# Substitutions at the interface between a nanobody and a bacterial PCRF domain-containing protein

The target was a bacterial PCRF domain-containing protein with the sequence: MALKVEVSVGELLDKITILEIKSERIDDPAKLVNVRRELELLRDTWNASPLAATDVAAEVTGLKTVNEELWEIEDDIRRHEAAADFGESFVKLARSVYHANDRRAALKKDLNLKCGSTLVEEKSYVDYSREKD

The starting binder was a nanobody (VHH) of 121 residues: DVQLVESGGGLVQPGGSLRLSCAASGFTFSKFRMGWFRQAPGKEREFIGTIRSVDGATWYAVSEKGRFTISRDNSKNTLYLQMNSLRPEDTAVYYCARLSYDGGPYDYRYWGQGTLVTVSS

In silico complex, binder last:
Amino acid sequence: MALKVEVSVGELLDKITILEIKSERIDDPAKLVNVRRELELLRDTWNASPLAATDVAAEVTGLKTVNEELWEIEDDIRRHEAAADFGESFVKLARSVYHANDRRAALKKDLNLKCGSTLVEEKSYVDYSREKD
Amino acid sequence: DVQLVESGGGLVQPGGSLRLSCAASGFTFSKFRMGWFRQAPGKEREFIGTIRSVDGATWYAVSEKGRFTISRDNSKNTLYLQMNSLRPEDTAVYYCARLSYDGGPYDYRYWGQGTLVTVSS
């Protein structure tokens, strides 16, 4: 029996993009089984929601892109640390972490607002139609 | 299957230039960080540099800065190493490699057969 908690649309879709990246790049078959299982479960949750009718393609693509960037930035930081290379390029790289995280947070916020606005609008339309009758 | 095939090696005089190519197949090339390595006779395999999948940003081992340039053409599934101002110490077999994202930033599990570069007068 699993615990159920409410999560925002932005949090759910963010996690889906991270799992997609993992499914595309991990080579270990045992790890892939687990990644793909979780990805399928989260996709099923999203697709079963009425919120999935919302056109979020651009935001999700942006979120996946920034998560791909974050993974590569973290790897480059580890290379700089291993080489003791802490000059200007390291400073720029370290600053790019929080700039990328700011973009990620903004995309998650946009997703939450867009899906919240869409849900409210559809609910109002349905209620209004019934009241006319 | 992942396949990497290097080409462009050969004999070159000191001070000369060479451009190596690595043809990739069996995976989505544009999604993967790639690297170049070399192995001189009797030495351990040495990391030269890496290129990101997302924006093509490069990172080089300190000893190779300024002489070697890594680039990629995602439309041709090809990785390149431009080598300038070659020295006899650059004589080695050169390998391209694809990062495995299972491990750390140096976990390159897929390798080409290599191409020999000989720098000699």
């Amino acid at each position: 029996m699993a615990l159920k908690v409410e999560v925002s649309v932005g949090e759910l879709l963010d996690k889906i993009t991270i799992l997609e990246i993992k499914s595309e790049r991990i080579d270990d078959p045992a790890k892939l089984v687990n990644v793909r299982r979780e990805l399928e479960l989260l996709r099923d949750t999203w697709n079963a929601s009425p919120l999935a009718a919302t056109d979020v393609a651009a935001e999700v693509t942006g979120l996946k892109t920034v998560n791909e960037e974050l993974w590569e930035i973290e790897d480059d930081i580890r290379r700089h640390e291993a080489a003791a290379d802490f000059g200007e390029s390291f400073v720029k790289l370290a600053r790019s972490v929080y700039h990328a995280n700011d973009r990620r947070a903004a995309l998650k916020k946009d997703l939450n607002l867009k899906c919240g606005s869409t849900l409210v609008e559809e609910k109002s339309y349905v209620d209004y139609s019934r009241e006319k009758d | 299957d992942v396949q990497l095939v290097e080409s462009g090696g050969g004999l070159v005089q000191p001070g000369g230039s060479l451009r190596l190519s690595c043809a990739a197949s069996g995976f989505t090339f544009s999604k993967f960080r790639m690297g170049w390595f070399r192995q001189a006779p009797g030495k351990e395999r040495e990391f030269i540099g890496t290129i990101r999948s997302v924006d093509g940003a490069t990172w080089y081992a300190v000893s190779e800065k300024g002489r070697f340039t890594i680039s990629r053409d995602n439309s041709k599934n090809t990785l390149y190493l431009q080598m300038n101002s070659l020295r006899p110490e650059d004589t080695a077999v050169y390998y391209c490699a694809r990062l495995s994202y299972d491990g750390g930033p140096y976990d390159y599990r897929y390798w080409g057969q290599g191409t020999l570069v000989t720098v000699s007068s």

Residues are numbered sequentially along each chain, without an antibody numbering scheme. All structures were computed models, and the outcomes drawn from them were predictions rather than measurements.

The site was largely helical and rich in charged residues. One stretch of the target presented the acidic Glu68, Glu69, Glu72, Asp75 and Asp76, followed by Arg78, Arg79 and His80. Another ran from the helical Glu24 and Arg25 into a loop containing Ile26, Asp27 and Asp28. All three of the nanobody's complementarity-determining regions (CDRs) touched this surface.

1. The first candidate carried Y108R in CDR3, where the binder's Tyr108 only grazed target Arg79. Predicted binding was reduced, and the starting design was retained. The variant could not be placed reliably on the target, so its contacts were unknown, although a new positive charge near Arg79 may have been unfavorable.

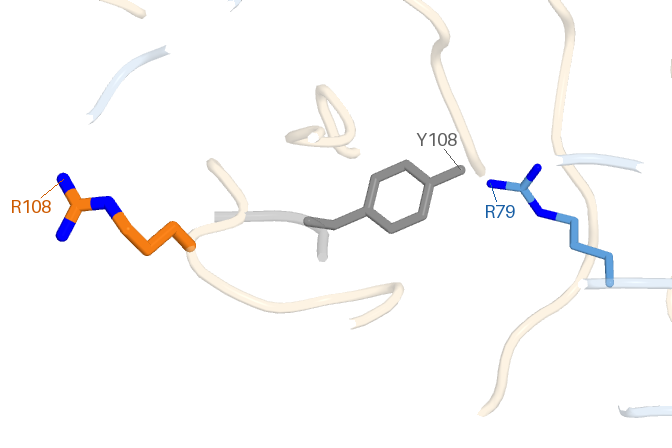
Y108R overlaid on the earlier design's pose near target Arg79, with the old side chain in gray, the new one in orange and the target residue in blue. Here and below, any dashes link polar atoms that lie close in one sampled model; a bond that most other predictions lack is treated as absent in the text.

2. D102M replaced a CDR3 aspartate that lay against target Ile26, Asp27 and Asp28 and hydrogen-bonded to the backbone of the latter two. Its own backbone bonded to the target's Lys31. The candidate came out far behind in the prediction and was set aside. No dependable pose emerged, but methionine lacks the oxygen atoms with which aspartate held the loop, a plausible reason for the loss.

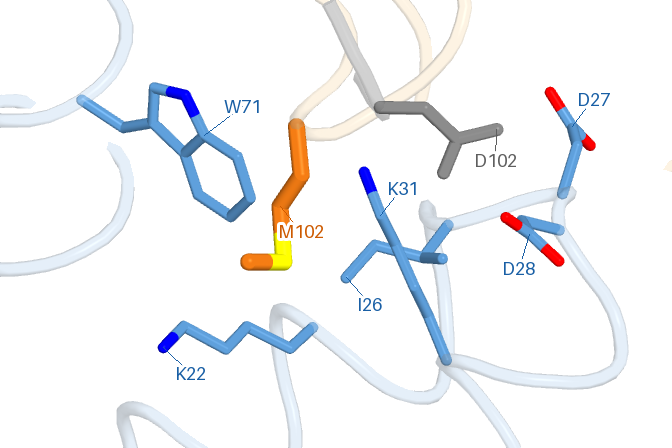
D102M overlaid on the earlier pose, with target Lys22, Ile26, Asp27, Asp28, Lys31 and Trp71.

3. In CDR1, F32Y added a hydroxyl to the ring that rested against target Arg25. This substitution was predicted to destabilize the complex and was not kept. The modeled arrangement was too uncertain to show why.

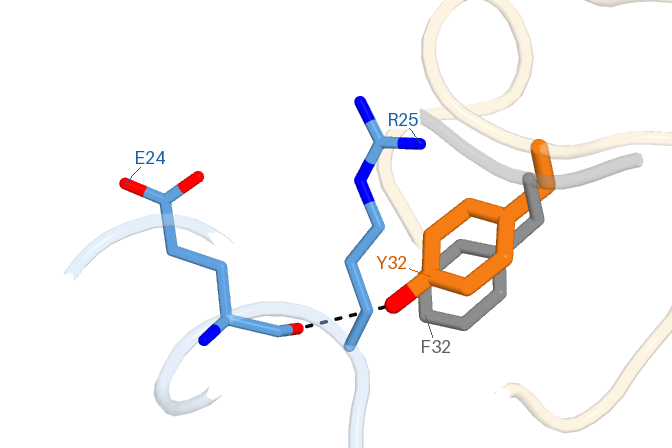
F32Y beside target Glu24 and Arg25.

4. D102R reversed the charge of binder Asp102, which bonded to the target loop's backbone while sitting close to the similarly charged Asp27. Predicted affinity was much lower, leaving the starting design in place. The variant had no reliable pose. Arginine might be expected to suit an acidic loop, but it cannot accept hydrogen bonds from backbone amides as aspartate can, and that role probably mattered more.

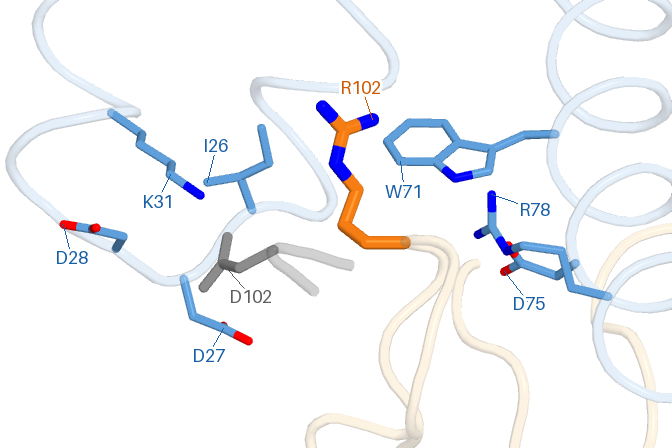
D102R overlaid on the earlier pose, with target residues including Ile26, Asp27, Asp28 and Lys31.

5. V54I enlarged a CDR2 side chain that touched target Glu68. Predicted binding was essentially unchanged, so valine stayed. Isoleucine reached target Glu69 and Glu72 as well as Glu68, but additional hydrocarbon against these charged residues apparently offered little.

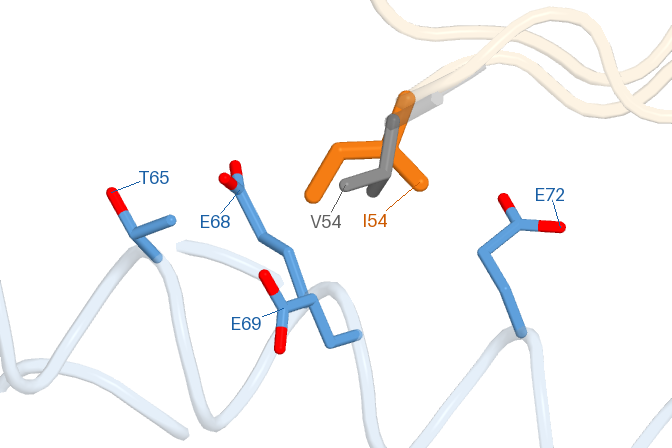
V54I with target Thr65, Glu68, Glu69 and Glu72.

6. K31H+Y106D altered CDR1 and CDR3 together. The binder's Lys31 formed salt bridges with target Glu24 and Glu68 and a backbone hydrogen bond to Arg25, while lying near the positive Lys64. Binder Tyr106 leaned on target Arg79. The pair was predicted to stabilize the complex, and this candidate became the best design so far. His31 kept the backbone bond and lay against Glu24 and Arg25, Asp106 formed a salt bridge with Arg79, and binder Trp59 gained a hydrogen bond to target Asp85. Either the new charge pair or relief of repulsion from Lys64 could have outweighed the lost bridges, but neither substitution was tested alone.

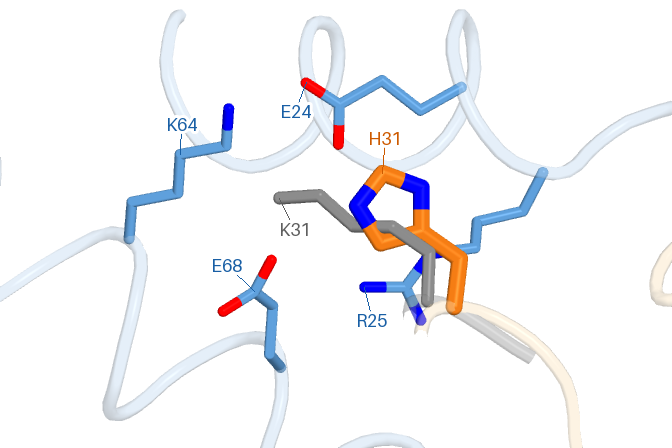
K31H with target Glu24, Arg25, Lys64 and Glu68.

7. L99R introduced a charge in CDR3, where Leu99 made only marginal contact with target Asp75. The candidate was superior by the score and was carried forward. Arg99 formed a salt bridge with Asp75, as the binder's Arg33 now did too. Binder Trp59 switched its hydrogen bond from target Asp85 to His80, and binder Thr50 lost contact with target Arg79. The gain probably came from giving Asp75 positively charged partners.

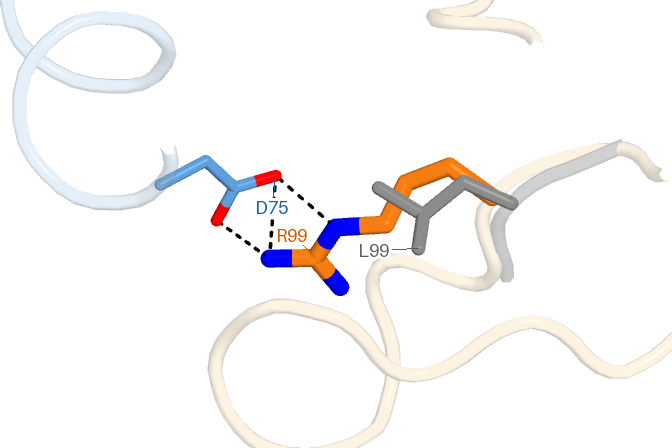
L99R beside target Asp75.

8. V54L placed leucine at the CDR2 position where valine met target Glu68. The candidate came out about level with the best design so far and was not adopted. Leucine contacted target Glu69 instead. Together with the isoleucine result, this suggested that the exact shape of an aliphatic side chain mattered little here.

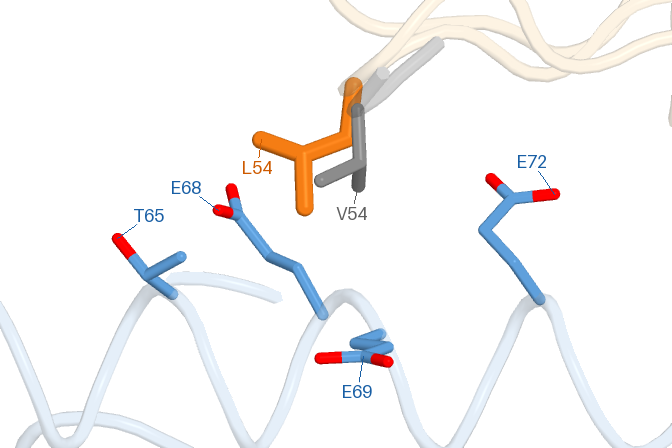
V54L with target Thr65, Glu68, Glu69 and Glu72.

9. F32Q+D102W replaced both the phenylalanine lying on target Arg25 and the aspartate bonded to the backbone of target Asp27 and Asp28. Predicted binding was greatly reduced, and neither substitution was kept. Gln32 scarcely reached target Glu24 and Arg25, while Trp102 lay against Asp27, Asp28 and Pro29 without the former hydrogen bonds. The bonds from binder His31 to target Arg25 and from binder Tyr101 to target Glu72 also disappeared. The earlier results at position 102 made tryptophan a likely contributor, though its effect could not be separated from that of glutamine.

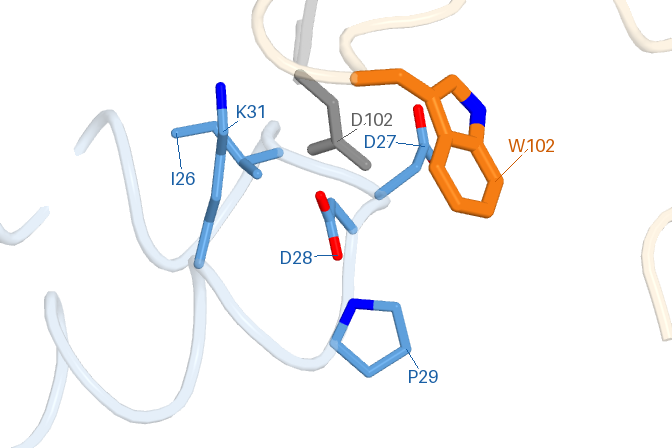
D102W with target Ile26, Asp27, Asp28, Pro29 and Lys31.

10. R33K exchanged one basic residue for another in CDR1. Arg33 formed salt bridges with target Glu72, Asp75 and Asp76 and a hydrogen bond to the backbone of Glu72. Predicted affinity was higher with lysine, making this the best design so far. Lys33 kept all three bridges but lacked the backbone bond and sat near target Arg79. Binder Arg52 and Tyr101 gained contacts with target Ile73 and Glu72, respectively. The smaller charged group may have let its neighbors settle closer, although the contacts did not clearly explain the gain.

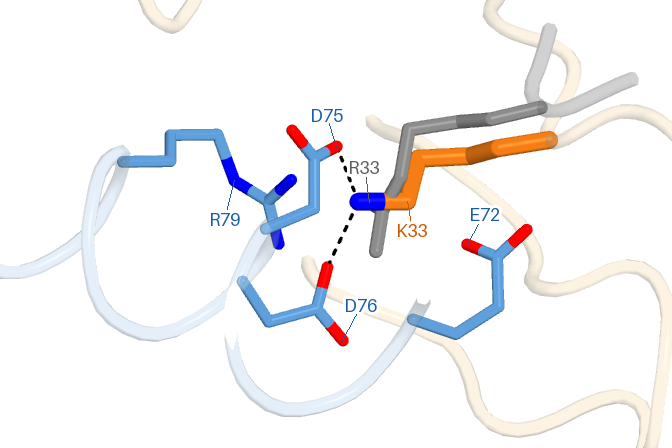
R33K among target Glu72, Asp75, Asp76 and Arg79.

11. F32Y+K33R changed adjacent CDR1 residues: Phe32, which touched target Arg25, and Lys33, which bridged target Glu72, Asp75 and Asp76. The combination was inferior by the score and was dropped. Tyr32 added hydrogen bonds to the backbone of target Glu24 and Arg25, and Arg33 recovered its bond to the Glu72 backbone, but the contacts just gained by binder Arg52 and Tyr101 were lost. Tyr32 and Arg33 had each been disfavored in a single-residue comparison, so both may have contributed despite the extra hydrogen bonds.

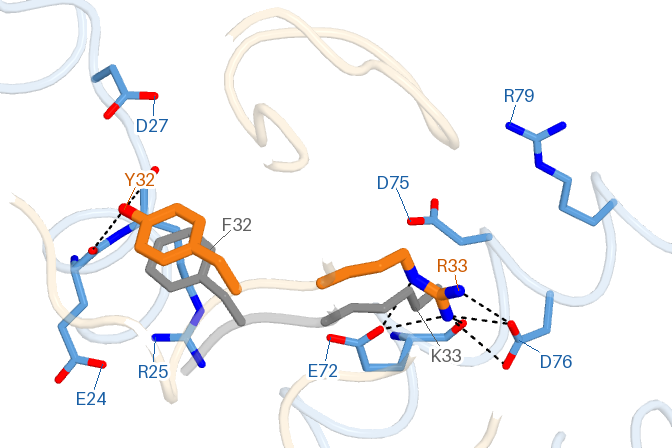
F32Y+K33R with target Glu24, Arg25, Asp27, Glu72, Asp75, Asp76 and Arg79.

12. R99K shortened the CDR3 side chain that paired with target Asp75 and lay near target Arg78. This candidate came out behind in the prediction, so Arg99 remained. Lysine preserved the salt bridge, but binder Tyr101 lost contact with Asp75 and binder Pro105 with target Ala82. Charge alone thus seemed insufficient, and arginine's reach or broad guanidinium group may have helped to seat the surrounding loop.

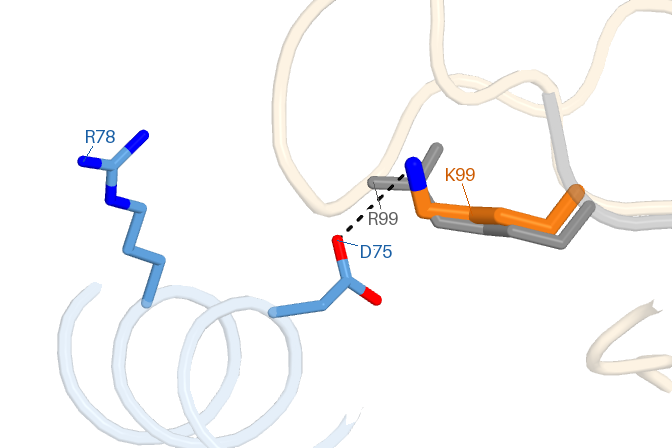
R99K with target Asp75 and Arg78.

13. K33Y put an aromatic ring in place of the binder lysine that paired with target Glu72, Asp75 and Asp76. It was predicted to destabilize the complex severely, and lysine was retained. Tyr33 hydrogen-bonded to Asp76 and the backbone of Glu72, but the salt bridges were gone, as was the bond from binder Tyr101 to Glu72. A neutral side chain presumably could not offset the concentrated negative charge.

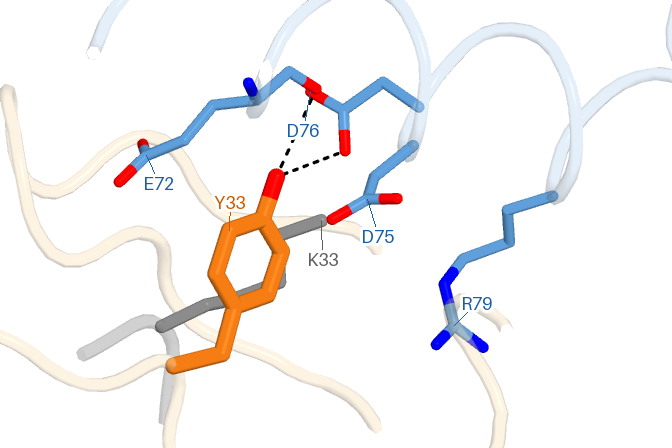
K33Y among target Glu72, Asp75, Asp76 and Arg79.

14. D102Y substituted tyrosine for the CDR3 aspartate that touched target Ile26 and bonded to the backbone of Asp27 and Asp28. The candidate was far inferior by the score and went no further. Tyr102 rested on Asp27 and Asp28 without making those bonds. Binder Tyr101 gained backbone hydrogen bonding to Asp27, which apparently did not make up for the missing carboxylate.

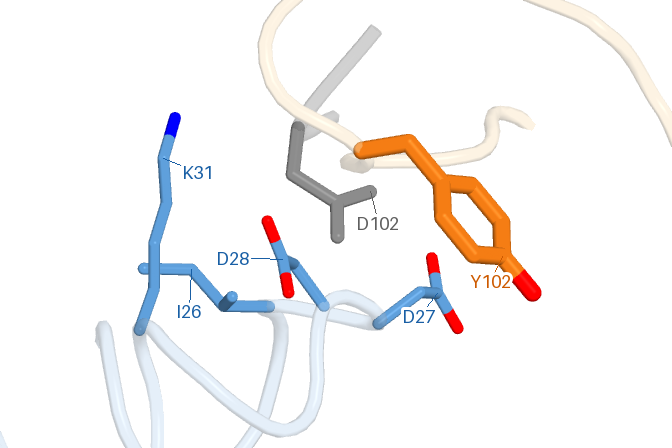
D102Y with target Ile26, Asp27, Asp28 and Lys31.

15. D102S installed a small, neutral, polar residue where Asp102 held the loop backbone close to the negative side chains of target Asp27 and Asp28. Predicted affinity was lower, and aspartate stayed. Ser102 preserved the backbone hydrogen bonds and added a bond to Asp27, but no longer touched Ile26, while binder Lys33 and Tyr101 lost packing against target Glu72. The preserved bonds may explain why the penalty was milder than with the larger replacements.

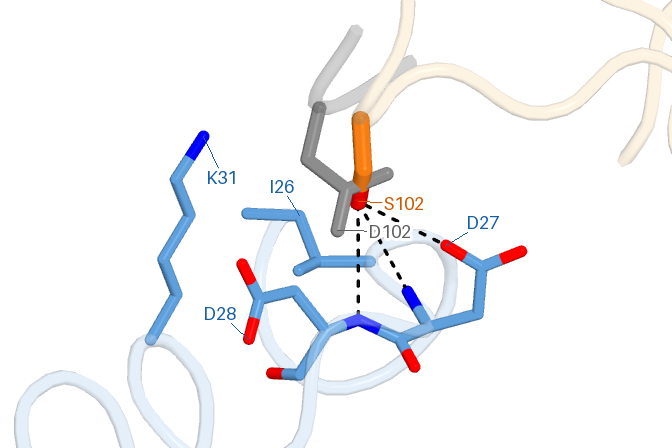
D102S with target Ile26, Asp27, Asp28 and Lys31.

16. D102I exchanged the same aspartate, with its bonds to the backbone of target Asp27 and Asp28, for a branched hydrocarbon. Predicted binding was sharply reduced, and the substitution was discarded. Ile102 touched both residues but could not hydrogen-bond through its side chain, again suggesting that contact alone was not enough at this loop.

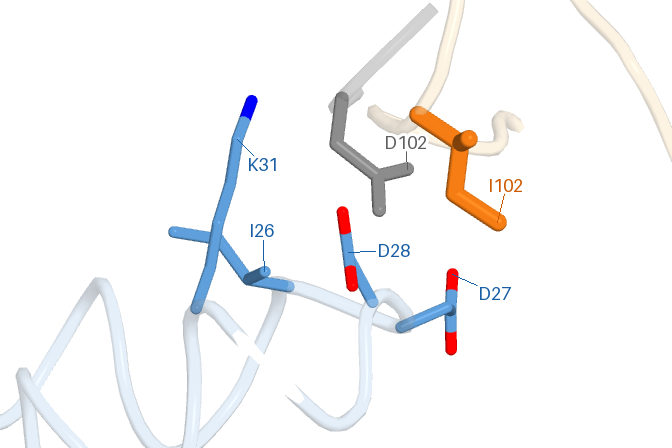
D102I with target Ile26, Asp27, Asp28 and Lys31.

The best design overall was candidate 10, which carried K31H+R33K+L99R+Y106D. It came out far ahead of the starting design in the prediction, and its interface was modeled with confidence.

Its sequence was: DVQLVESGGGLVQPGGSLRLSCAASGFTFSHFKMGWFRQAPGKEREFIGTIRSVDGATWYAVSEKGRFTISRDNSKNTLYLQMNSLRPEDTAVYYCARRSYDGGPDDYRYWGQGTLVTVSS

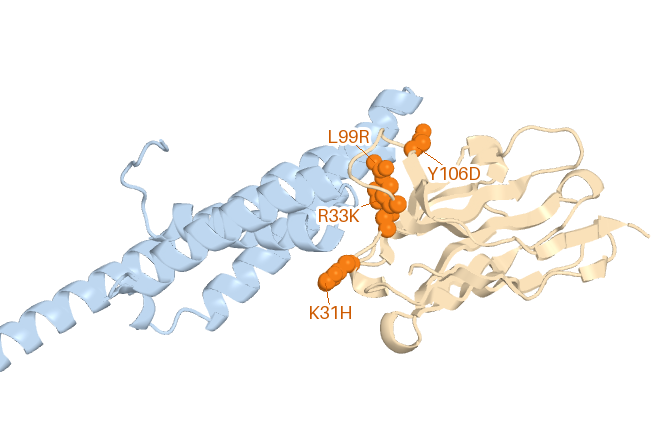
The whole final complex, with the target in pale blue, the binder in pale orange and the side chains that differ from the start as orange spheres.

The predictions favored a binder that met the target's acidic helix with positive charge. Binder Lys33 paired with target Glu72, Asp75 and Asp76, supported by binder Arg99 at Asp75 and Arg52 at Asp76. The two basic residues were not interchangeable, since lysine was preferred at position 33 and arginine at 99. At the target's Asp27 and Asp28, the preference was for a short hydrogen-bond acceptor at binder position 102, with aspartate the best of those tried despite the nearby negative charges. Binder Arg98 and Arg109 supplied salt bridges to Asp27.

Around these anchors, binder Phe32 and Tyr101 lay against target Arg25, binder Ser53 and Tyr101 hydrogen-bonded to target Glu72, and binder Phe47, Trp59 and Pro105 covered the region around target Arg79. The binder's His31 and Asp106 were favored as a pair, while larger aliphatic residues at position 54 brought no predicted benefit. The predictions weighed most heavily against bulky or hydrophobic residues at 102 and neutral tyrosine at 33, and more moderately against serine at 102, tyrosine at 32 and arginine at 108.